# Substitutions in a minibinder against an archaeal thymidylate synthase

The target is thymidylate synthase from Archaeoglobi. Its site is formed mostly by helices and loops, with aromatic and aliphatic patches among charged side chains. The binder is a helical protein of 84 residues. Every structure and outcome here is computed, and none is measured.

Target: MELGIIYSGEFGKRFVSNLAYPYLCPTFGACGINGCDYCKRYDFSSSIVYAKELAEPQEIGLYVEEPESYLEPFECDIAVAINVHPDILVSLPEIGEFKALIVPACNQNWCLPGLRKQLAEKCGELGIEFASPKPFCSLTGNSGWISRFIDEFKIGRPEFRVERGGDAIKKVEVIKSDPCGSAYFVAKRMTGYIIESKEDFWKEIHQHQCAYPCMASMDRDVELKEAPFHLAGYIMVYQFSTAAGVEAEEFVPEHFREIVCRAR

Starting binder: MSDLLKELKNDDGLLEAIARMFQSLQEQYEELYIEFLKKKKNADPDDEDEVAREYRESHASPDKAFNDLMPALFQFILERRKRR

Here is the predicted structure of the unmutated complex.
Amino acid sequence: MELGIIYSGEFGKRFVSNLAYPYLCPTFGACGINGCDYCKRYDFSSSIVYAKELAEPQEIGLYVEEPESYLEPFECDIAVAINVHPDILVSLPEIGEFKALIVPACNQNWCLPGLRKQLAEKCGELGIEFASPKPFCSLTGNSGWISRFIDEFKIGRPEFRVERGGDAIKKVEVIKSDPCGSAYFVAKRMTGYIIESKEDFWKEIHQHQCAYPCMASMDRDVELKEAPFHLAGYIMVYQFSTAAGVEAEEFVPEHFREIVCRAR
Amino acid sequence: MSDLLKELKNDDGLLEAIARMFQSLQEQYEELYIEFLKKKKNADPDDEDEVAREYRESHASPDKAFNDLMPALFQFILERRKRR
Repeated sequence: MELGIIYSGEFGKRFVSNLAYPYLCPTFGACGINGCDYCKRYDFSSSIVYAKELAEPQEIGLYVEEPESYLEPFECDIAVAINVHPDILVSLPEIGEFKALIVPACNQNWCLPGLRKQLAEKCGELGIEFASPKPFCSLTGNSGWISRFIDEFKIGRPEFRVERGGDAIKKVEVIKSDPCGSAYFVAKRMTGYIIESKEDFWKEIHQHQCAYPCMASMDRDVELKEAPFHLAGYIMVYQFSTAAGVEAEEFVPEHFREIVCRAR
Repeated sequence: MSDLLKELKNDDGLLEAIARMFQSLQEQYEELYIEFLKKKKNADPDDEDEVAREYRESHASPDKAFNDLMPALFQFILERRKRR
């Protein structure tokens, strides 16, 4: 599967690096002296056929007269657009050729609700699959190309396999990770933990998730009514807890339970 | 990226510089994590977001050099692939 990545800012830079460099620790060494298992398992560099760093939208300005001048024509299976100027973003289907478009909103300014609706309508008319996950680690698949992206690159809503010996966490396998790699950090830190109560377990996972420098916005999102950073945290802690066979719904705020507990 | 790994393995100076950067980042992250745990243990519930924000901000400097270098190196490799 071939990727095209159009991006600006630090999240996009890290996203490209996480795919392209199998020796690089996604947590910058926090997972241990010898790196983490993610660094040793996957090299996705040959899957990236186009990568373009743009200036951030505020540096470009309010309006773009010639969106096509910012990119070369490109062809791929999946286009990922991270913090791209709205006028360039809506023009992507005319500039490039792709089967699906992923426009994450770890910051609401990356894809405001009006733009998301416009993109969904345009992609629908062109037969292009569209997702705008908020945050990116909420991405789930129920379509052809986006589901194949998640399965091939192991990126989206975190998924773990946890082996227990009684109350002890013996082994953790990361099946799917958030794009930043915090799933691997949590997996490493939780290995060897002894579960004393579901409350203590939730707090322990939460502590490790919060210790990872997640790049999701900590500013209040108008749709979520909280920071995307908080939602990313609930998704991670819930996914690990349930993989370990520990009920966790009661620790998720009621307004997030549909997104966190009822997602596939 | 088989090609990128081959280029890195054939340049001992570049590989050593990257290894030193990783060691420095690991040391800084360990120090920051210890300080974060102290602050979080002592924080009131109303201050937890501020403690998390400070922890993220403390990573900005060690992250920047890595985030500037590695995507730029990959872009260079992609451009070389197009010329072949």

Each mutant is built on the running best, initially the starting binder. Residues belong to the binder unless marked as the target's.

## p.Gln26Asp/p.Arg56Ile

Gln26, in helix 2, touches target Gly29 and hydrogen-bonds to the backbone of target Gly32. Arg56, in helix 3, bonds to the backbone of target Cys214 and Ala216 and lies against target Met215 and Met218.

Predicted affinity is lower, and the mutant is dropped. It has no reliable pose to inspect. Neither new side chain donates hydrogen bonds, so lost backbone anchoring is a plausible cause.

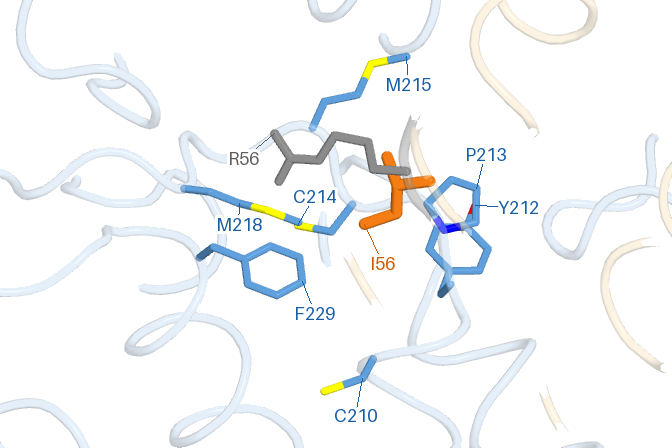
p.Arg56Ile, with the old side chain gray, the new one orange, and target residues including Cys214, Met215 and Met218 blue. Dashes in these pictures mark polar contacts in a single prediction; the text follows the consensus of the predictions, so the two can differ.

## p.Ser2Met/p.Leu37Glu

Ser2, in the N-terminal loop, has no lasting target contact. Leu37, in helix 2, rests against target Gln207.

This mutant is predicted to bind far more tightly and becomes the running best. Glu37 forms a salt bridge with target Arg189, while Met2 finds no regular partner. The pose shifts, and Tyr33 also hydrogen-bonds to that arginine. Charge pairing is the likeliest explanation, though neither substitution is tested alone.

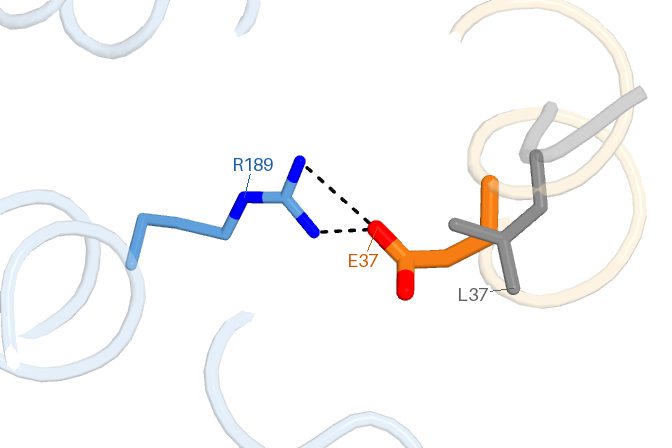
p.Leu37Glu beside target Arg189, with the old binder laid onto the new pose.

## p.Tyr29Leu/p.Glu30Gln/p.Pro45Ser

In helix 2, Tyr29 lies against target Phe28, and Glu30 grazes target Gly32, Ile33 and Asn34. Pro45, in helix 3, makes no consistent contact.

The predicted effect is strongly negative, and the running best stands. The mutant cannot be placed with confidence. Losing an aromatic partner for target Phe28 may matter, as may losing the rigidity of proline.

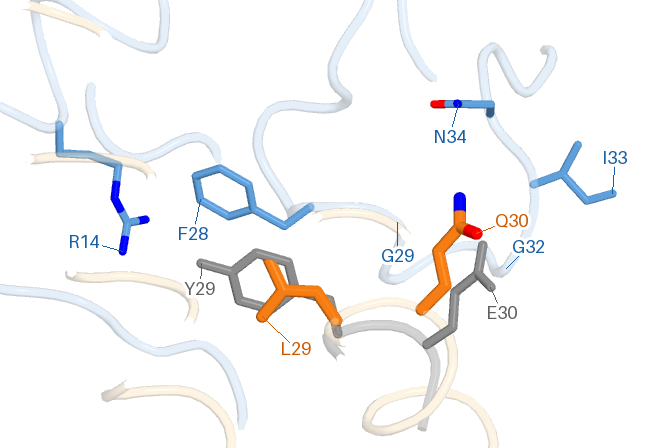
p.Glu30Gln and p.Tyr29Leu near target Phe28, Gly32, Ile33 and Asn34.

## p.Tyr33Asp/p.Arg56Phe

Tyr33, in helix 2, covers target Gly29, Cys31 and Gly32 and hydrogen-bonds to target Arg189. Arg56 now bonds to the backbone of target Cys210 and lies along target Ala211, Tyr212, Pro213 and Phe229.

By the score, the pair is far inferior and is discarded. No dependable pose emerges. Phenylalanine cannot replace arginine's hydrogen bond, and aspartate removes a broad ring, so either could contribute.

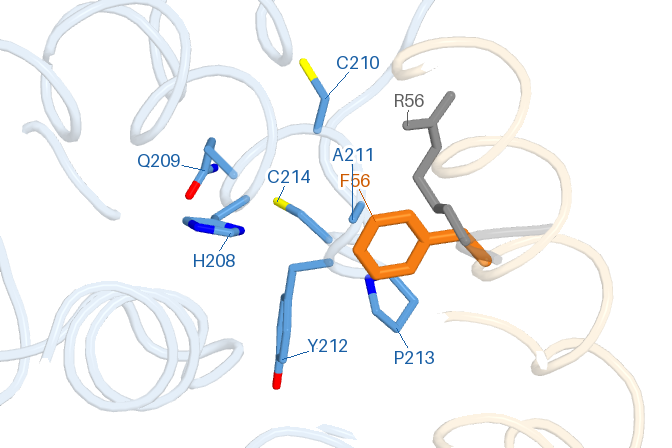
p.Arg56Phe laid onto the earlier pose, near target Cys210, Ala211, Tyr212 and Pro213.

## p.Lys40Gly/p.Tyr55Phe

Lys40, in helix 2, hydrogen-bonds to target Gln207 and sits near the like charge of target Arg189. Tyr55, in helix 3, contacts target Phe185 and Ala211.

These substitutions are expected to reduce affinity sharply and are not kept. Gly40 only brushes target Gln207, and Phe55 loses regular contact. Position 55 may need a polar group to stay seated, or glycine may weaken helix 2.

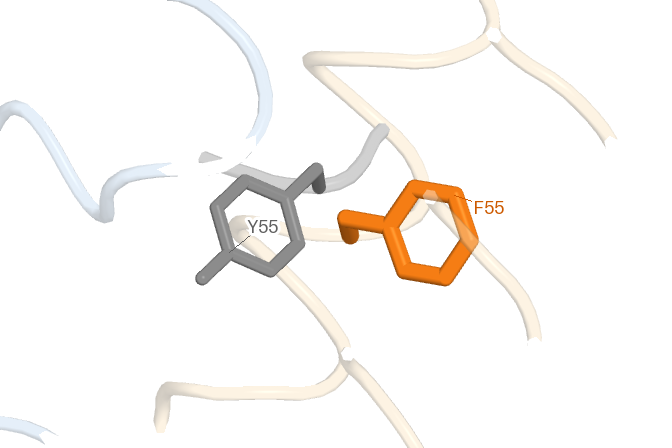
p.Tyr55Phe, with the old binder laid onto the new pose and no target residue near enough to draw.

## p.Asp3Lys/p.Glu30Gln/p.Phe36Tyr

Asp3, in helix 1, lies near the like charge of target Asp43. Glu30 skims target residues Gly32 to Asn34, and Phe36, in helix 2, rests on target Ala211.

Predicted affinity is higher, and all three substitutions carry forward. Lys3 hydrogen-bonds to target Ser46, and neighboring Leu4 gains packing against target Ala20, Tyr21 and Ser45. Gln30 stays marginal, and Tyr36 keeps target Ala211. Relief of charge repulsion is a reasonable, unisolated explanation. Since Gln30 is tolerated here, it probably does not explain the earlier loss alone.

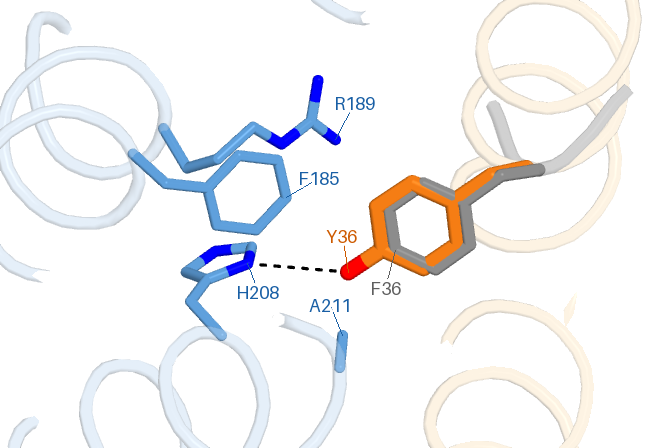
p.Phe36Tyr among target Phe185, Arg189, His208 and Ala211.

## p.Tyr29Leu/p.Pro71Met

Tyr29 contacts target Thr27, Phe28 and Ala30. Pro71, in helix 3, sits against target Lys13.

The mutant is predicted to bind much more weakly and is set aside. Leu29 retains only target Phe28, while Met71 reaches target Tyr7, Lys13 and Val16. Nearby, Asn67 loses its hydrogen bond to target Glu10. Leucine may cover the loop less well, and methionine may displace helix 3.

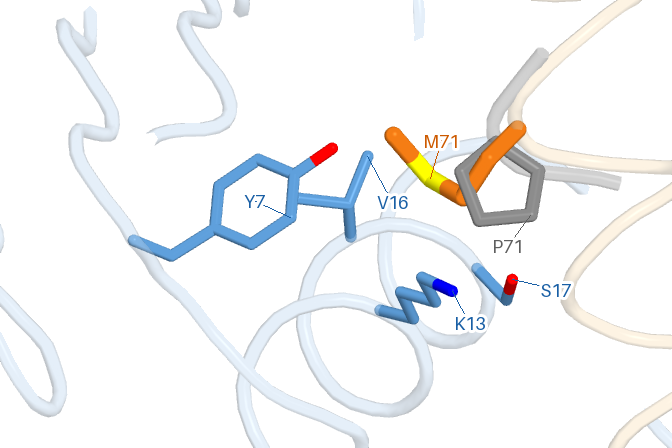
p.Pro71Met near target Tyr7, Lys13, Val16 and Ser17.

## p.Tyr33Asp/p.Tyr55His

Tyr33 touches target Ala30, Cys31, Phe185 and Arg189, hydrogen-bonding to the last. Tyr55 lies on target Phe185 and Ala211.

Predicted affinity is essentially unchanged, so the running best stays. Asp33 forms salt bridges with target Lys188 and Arg189, and His55 keeps target Ala211. Charge pairing appears to offset lost ring packing. This makes p.Arg56Phe the likelier cause of the earlier loss involving Asp33, although the background differs.

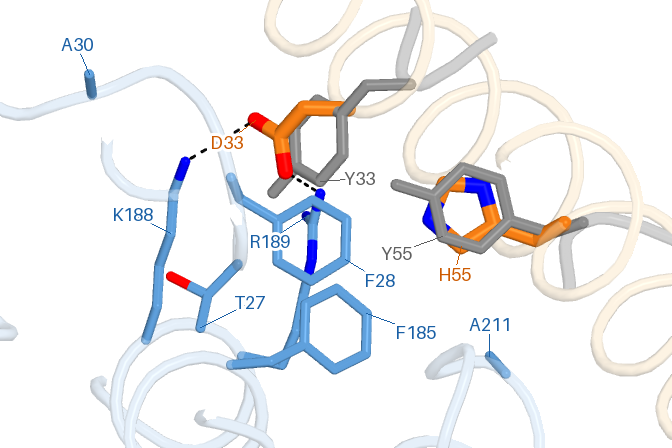
p.Tyr33Asp and p.Tyr55His with target Phe185, Lys188, Arg189 and Ala211.

## p.Lys64Gln/p.Phe74Leu

Both positions lie in helix 3. Lys64 scarcely reaches target Glu10. Phe74 contacts target Val16, Ala20, Ser45 and Ile48, and its backbone hydrogen-bonds to target Tyr21.

The predicted effect is positive, giving a new running best. Gln64 remains peripheral, and Leu74 touches only target Ile48. Elsewhere, Lys3 gains hydrogen bonds with target Asp43, and Phe22 moves onto target Tyr21. The smaller leucine may let the binder settle differently, but the local contacts do not explain the gain.

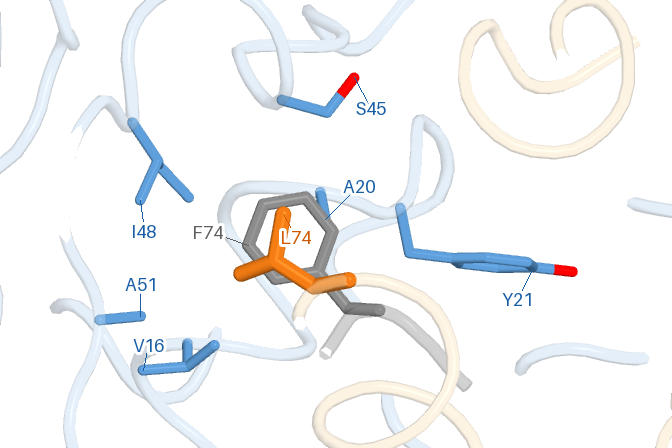
p.Phe74Leu among target Val16, Ala20, Tyr21, Ser45 and Ile48.

## p.Glu48Lys/p.Arg53Glu/p.Pro71Met

In helix 3, Glu48 grazes target Gln207, Arg53 has no regular target partner, and Pro71 meets target Lys13.

Predicted affinity is much lower, and none of the three is retained. Lys48 stays marginal and Glu53 unengaged, while Met71 spreads over target Tyr7, Lys13 and Val16. Methionine is the main suspect, though the charge reversals could disturb the binder itself.

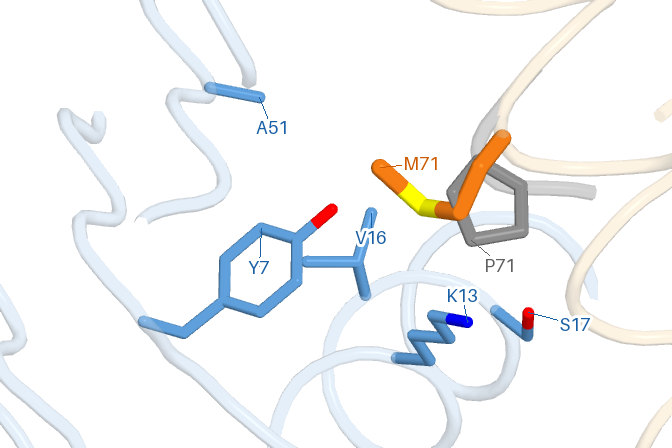
p.Pro71Met with target Tyr7, Lys13, Val16, Ser17 and Ala51.

## p.Tyr29Leu/p.Pro71Met on the Gln64/Leu74 background

Here Tyr29 touches target Phe28, and Pro71 touches target Lys13.

The pair is again far inferior by the score and is dropped. Leu29 keeps target Phe28, whereas Met71 leaves target Lys13 for target Val16 and Ser17. Every Met71 mutant fares badly, suggesting that proline's compact shape or backbone constraint matters, although that substitution is never isolated.

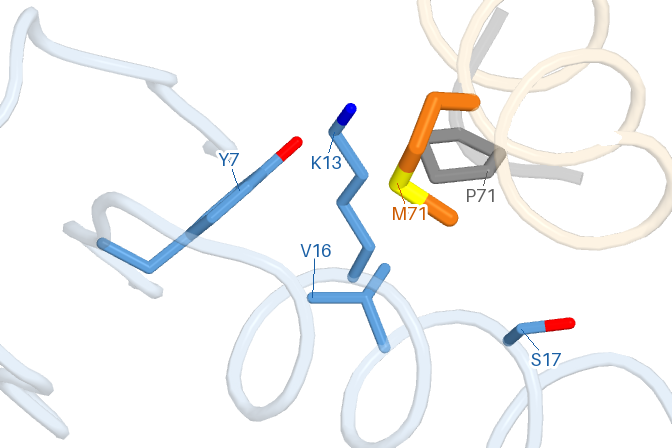
p.Pro71Met beside target Tyr7, Lys13, Val16 and Ser17.

## p.Lys40Tyr/p.Leu78Glu/p.Arg81Thr

Lys40 lightly touches target Arg189, Glu204, Gln207 and His208. In helix 3, Leu78 rests on target Val49 and Ala51, and Arg81 brushes target Ser45, Ser46 and Ile48.

A large reduction in affinity is expected, leaving the running best in place. The mutant's pose is uncertain. Putting charged Glu78 against a nonpolar patch is a likely cost, but the other substitutions may contribute.

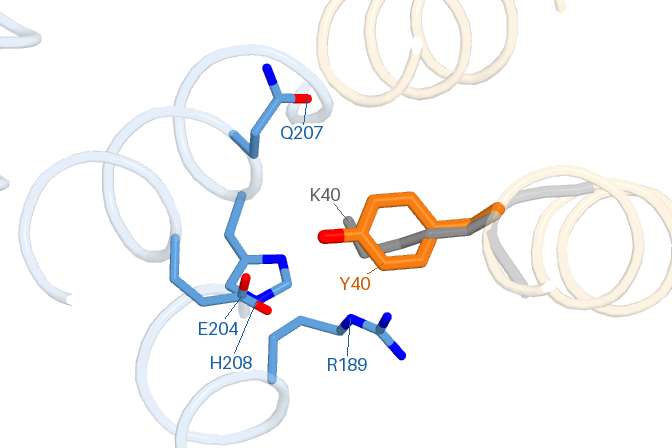
p.Lys40Tyr laid onto the earlier pose, near target Arg189, Glu204, Gln207 and His208.

## p.Tyr33Asp/p.Tyr55His on the Gln64/Leu74 background

Tyr33 now spans target Thr27, Ala30, Phe185, Lys188 and Arg189, still hydrogen-bonding to the arginine. Tyr55 contacts target Phe185 and Ala211.

The predicted effect is about neutral, and the pair is not adopted. Asp33 touches target Thr27 and pairs with target Lys188 and Arg189, while His55 preserves the contacts of Tyr55. Salt bridges again seem to compensate for packing.

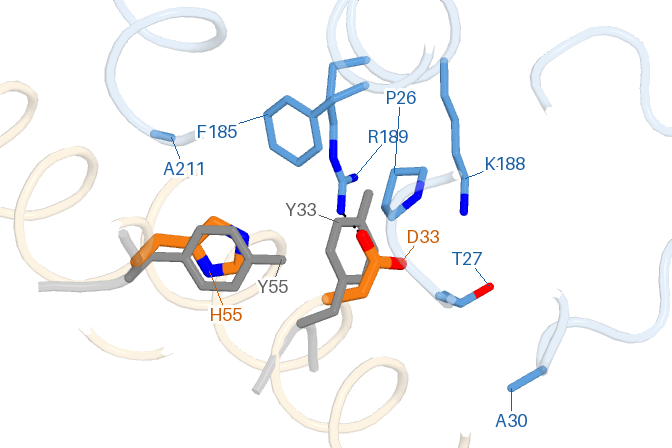
p.Tyr33Asp and p.Tyr55His near target Thr27, Phe185, Lys188, Arg189 and Ala211.

## p.Arg56Trp/p.Asp63Glu

Arg56 bonds to the backbone of target Cys210 and runs along target Ala211, Tyr212 and Pro213. Asp63, in helix 3, forms a salt bridge with target Arg14.

Much weaker binding is predicted, and the mutant is rejected. Glu63 preserves the salt bridge, but Trp56 keeps only target Pro213. Losing the backbone hydrogen bond is the probable cause, consistent with the Ile56 and Phe56 mutants.

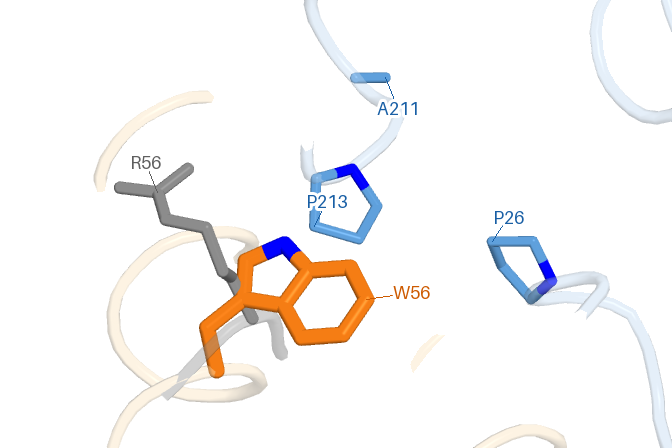
p.Arg56Trp near target Pro26, Ala211 and Pro213, with the old binder laid onto the new pose.

## The overall best and what the predictions favor

The best design carries p.Ser2Met/p.Asp3Lys/p.Glu30Gln/p.Phe36Tyr/p.Leu37Glu/p.Lys64Gln/p.Phe74Leu. It is far superior to the start by the score, and its interface is modelled with confidence.

Final binder: MMKLLKELKNDDGLLEAIARMFQSLQEQYQELYIEYEKKKKNADPDDEDEVAREYRESHASPDQAFNDLMPALLQFILERRKRR

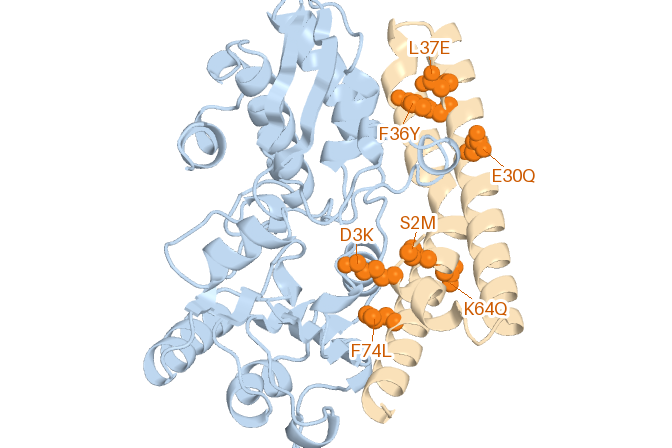
The final complex, with the target pale blue, the binder pale orange, and side chains that differ from the start as orange spheres.

Because substitutions always come in groups, preferences at single positions are inferences. On helix 2, the predictions favor acidic or hydrogen-bonding partners for target Lys188 and Arg189: glutamate at 37, and tyrosine or aspartate at 33. They also favor keeping aromatic Tyr29 against target Phe28.

On helix 3, they favor a polar ring, tyrosine or histidine, at 55, and arginine at 56 to engage the target backbone. Asp63 and Asp68 pair with target Arg14 and Lys13, while Phe66 and Met70 cover the surface around target Tyr21. Further along, the preferred residues are compact Pro71 and leucines at 74 and 78, facing target Ile48, Val49 and Ala51.

The predictions argue against hydrophobic replacements for Arg56 and against Leu29 or Met71, even where new contacts appear. More tentatively, they disfavor Gly40 together with Phe55, a charge at 78, and an acid at 3 beside target Asp43.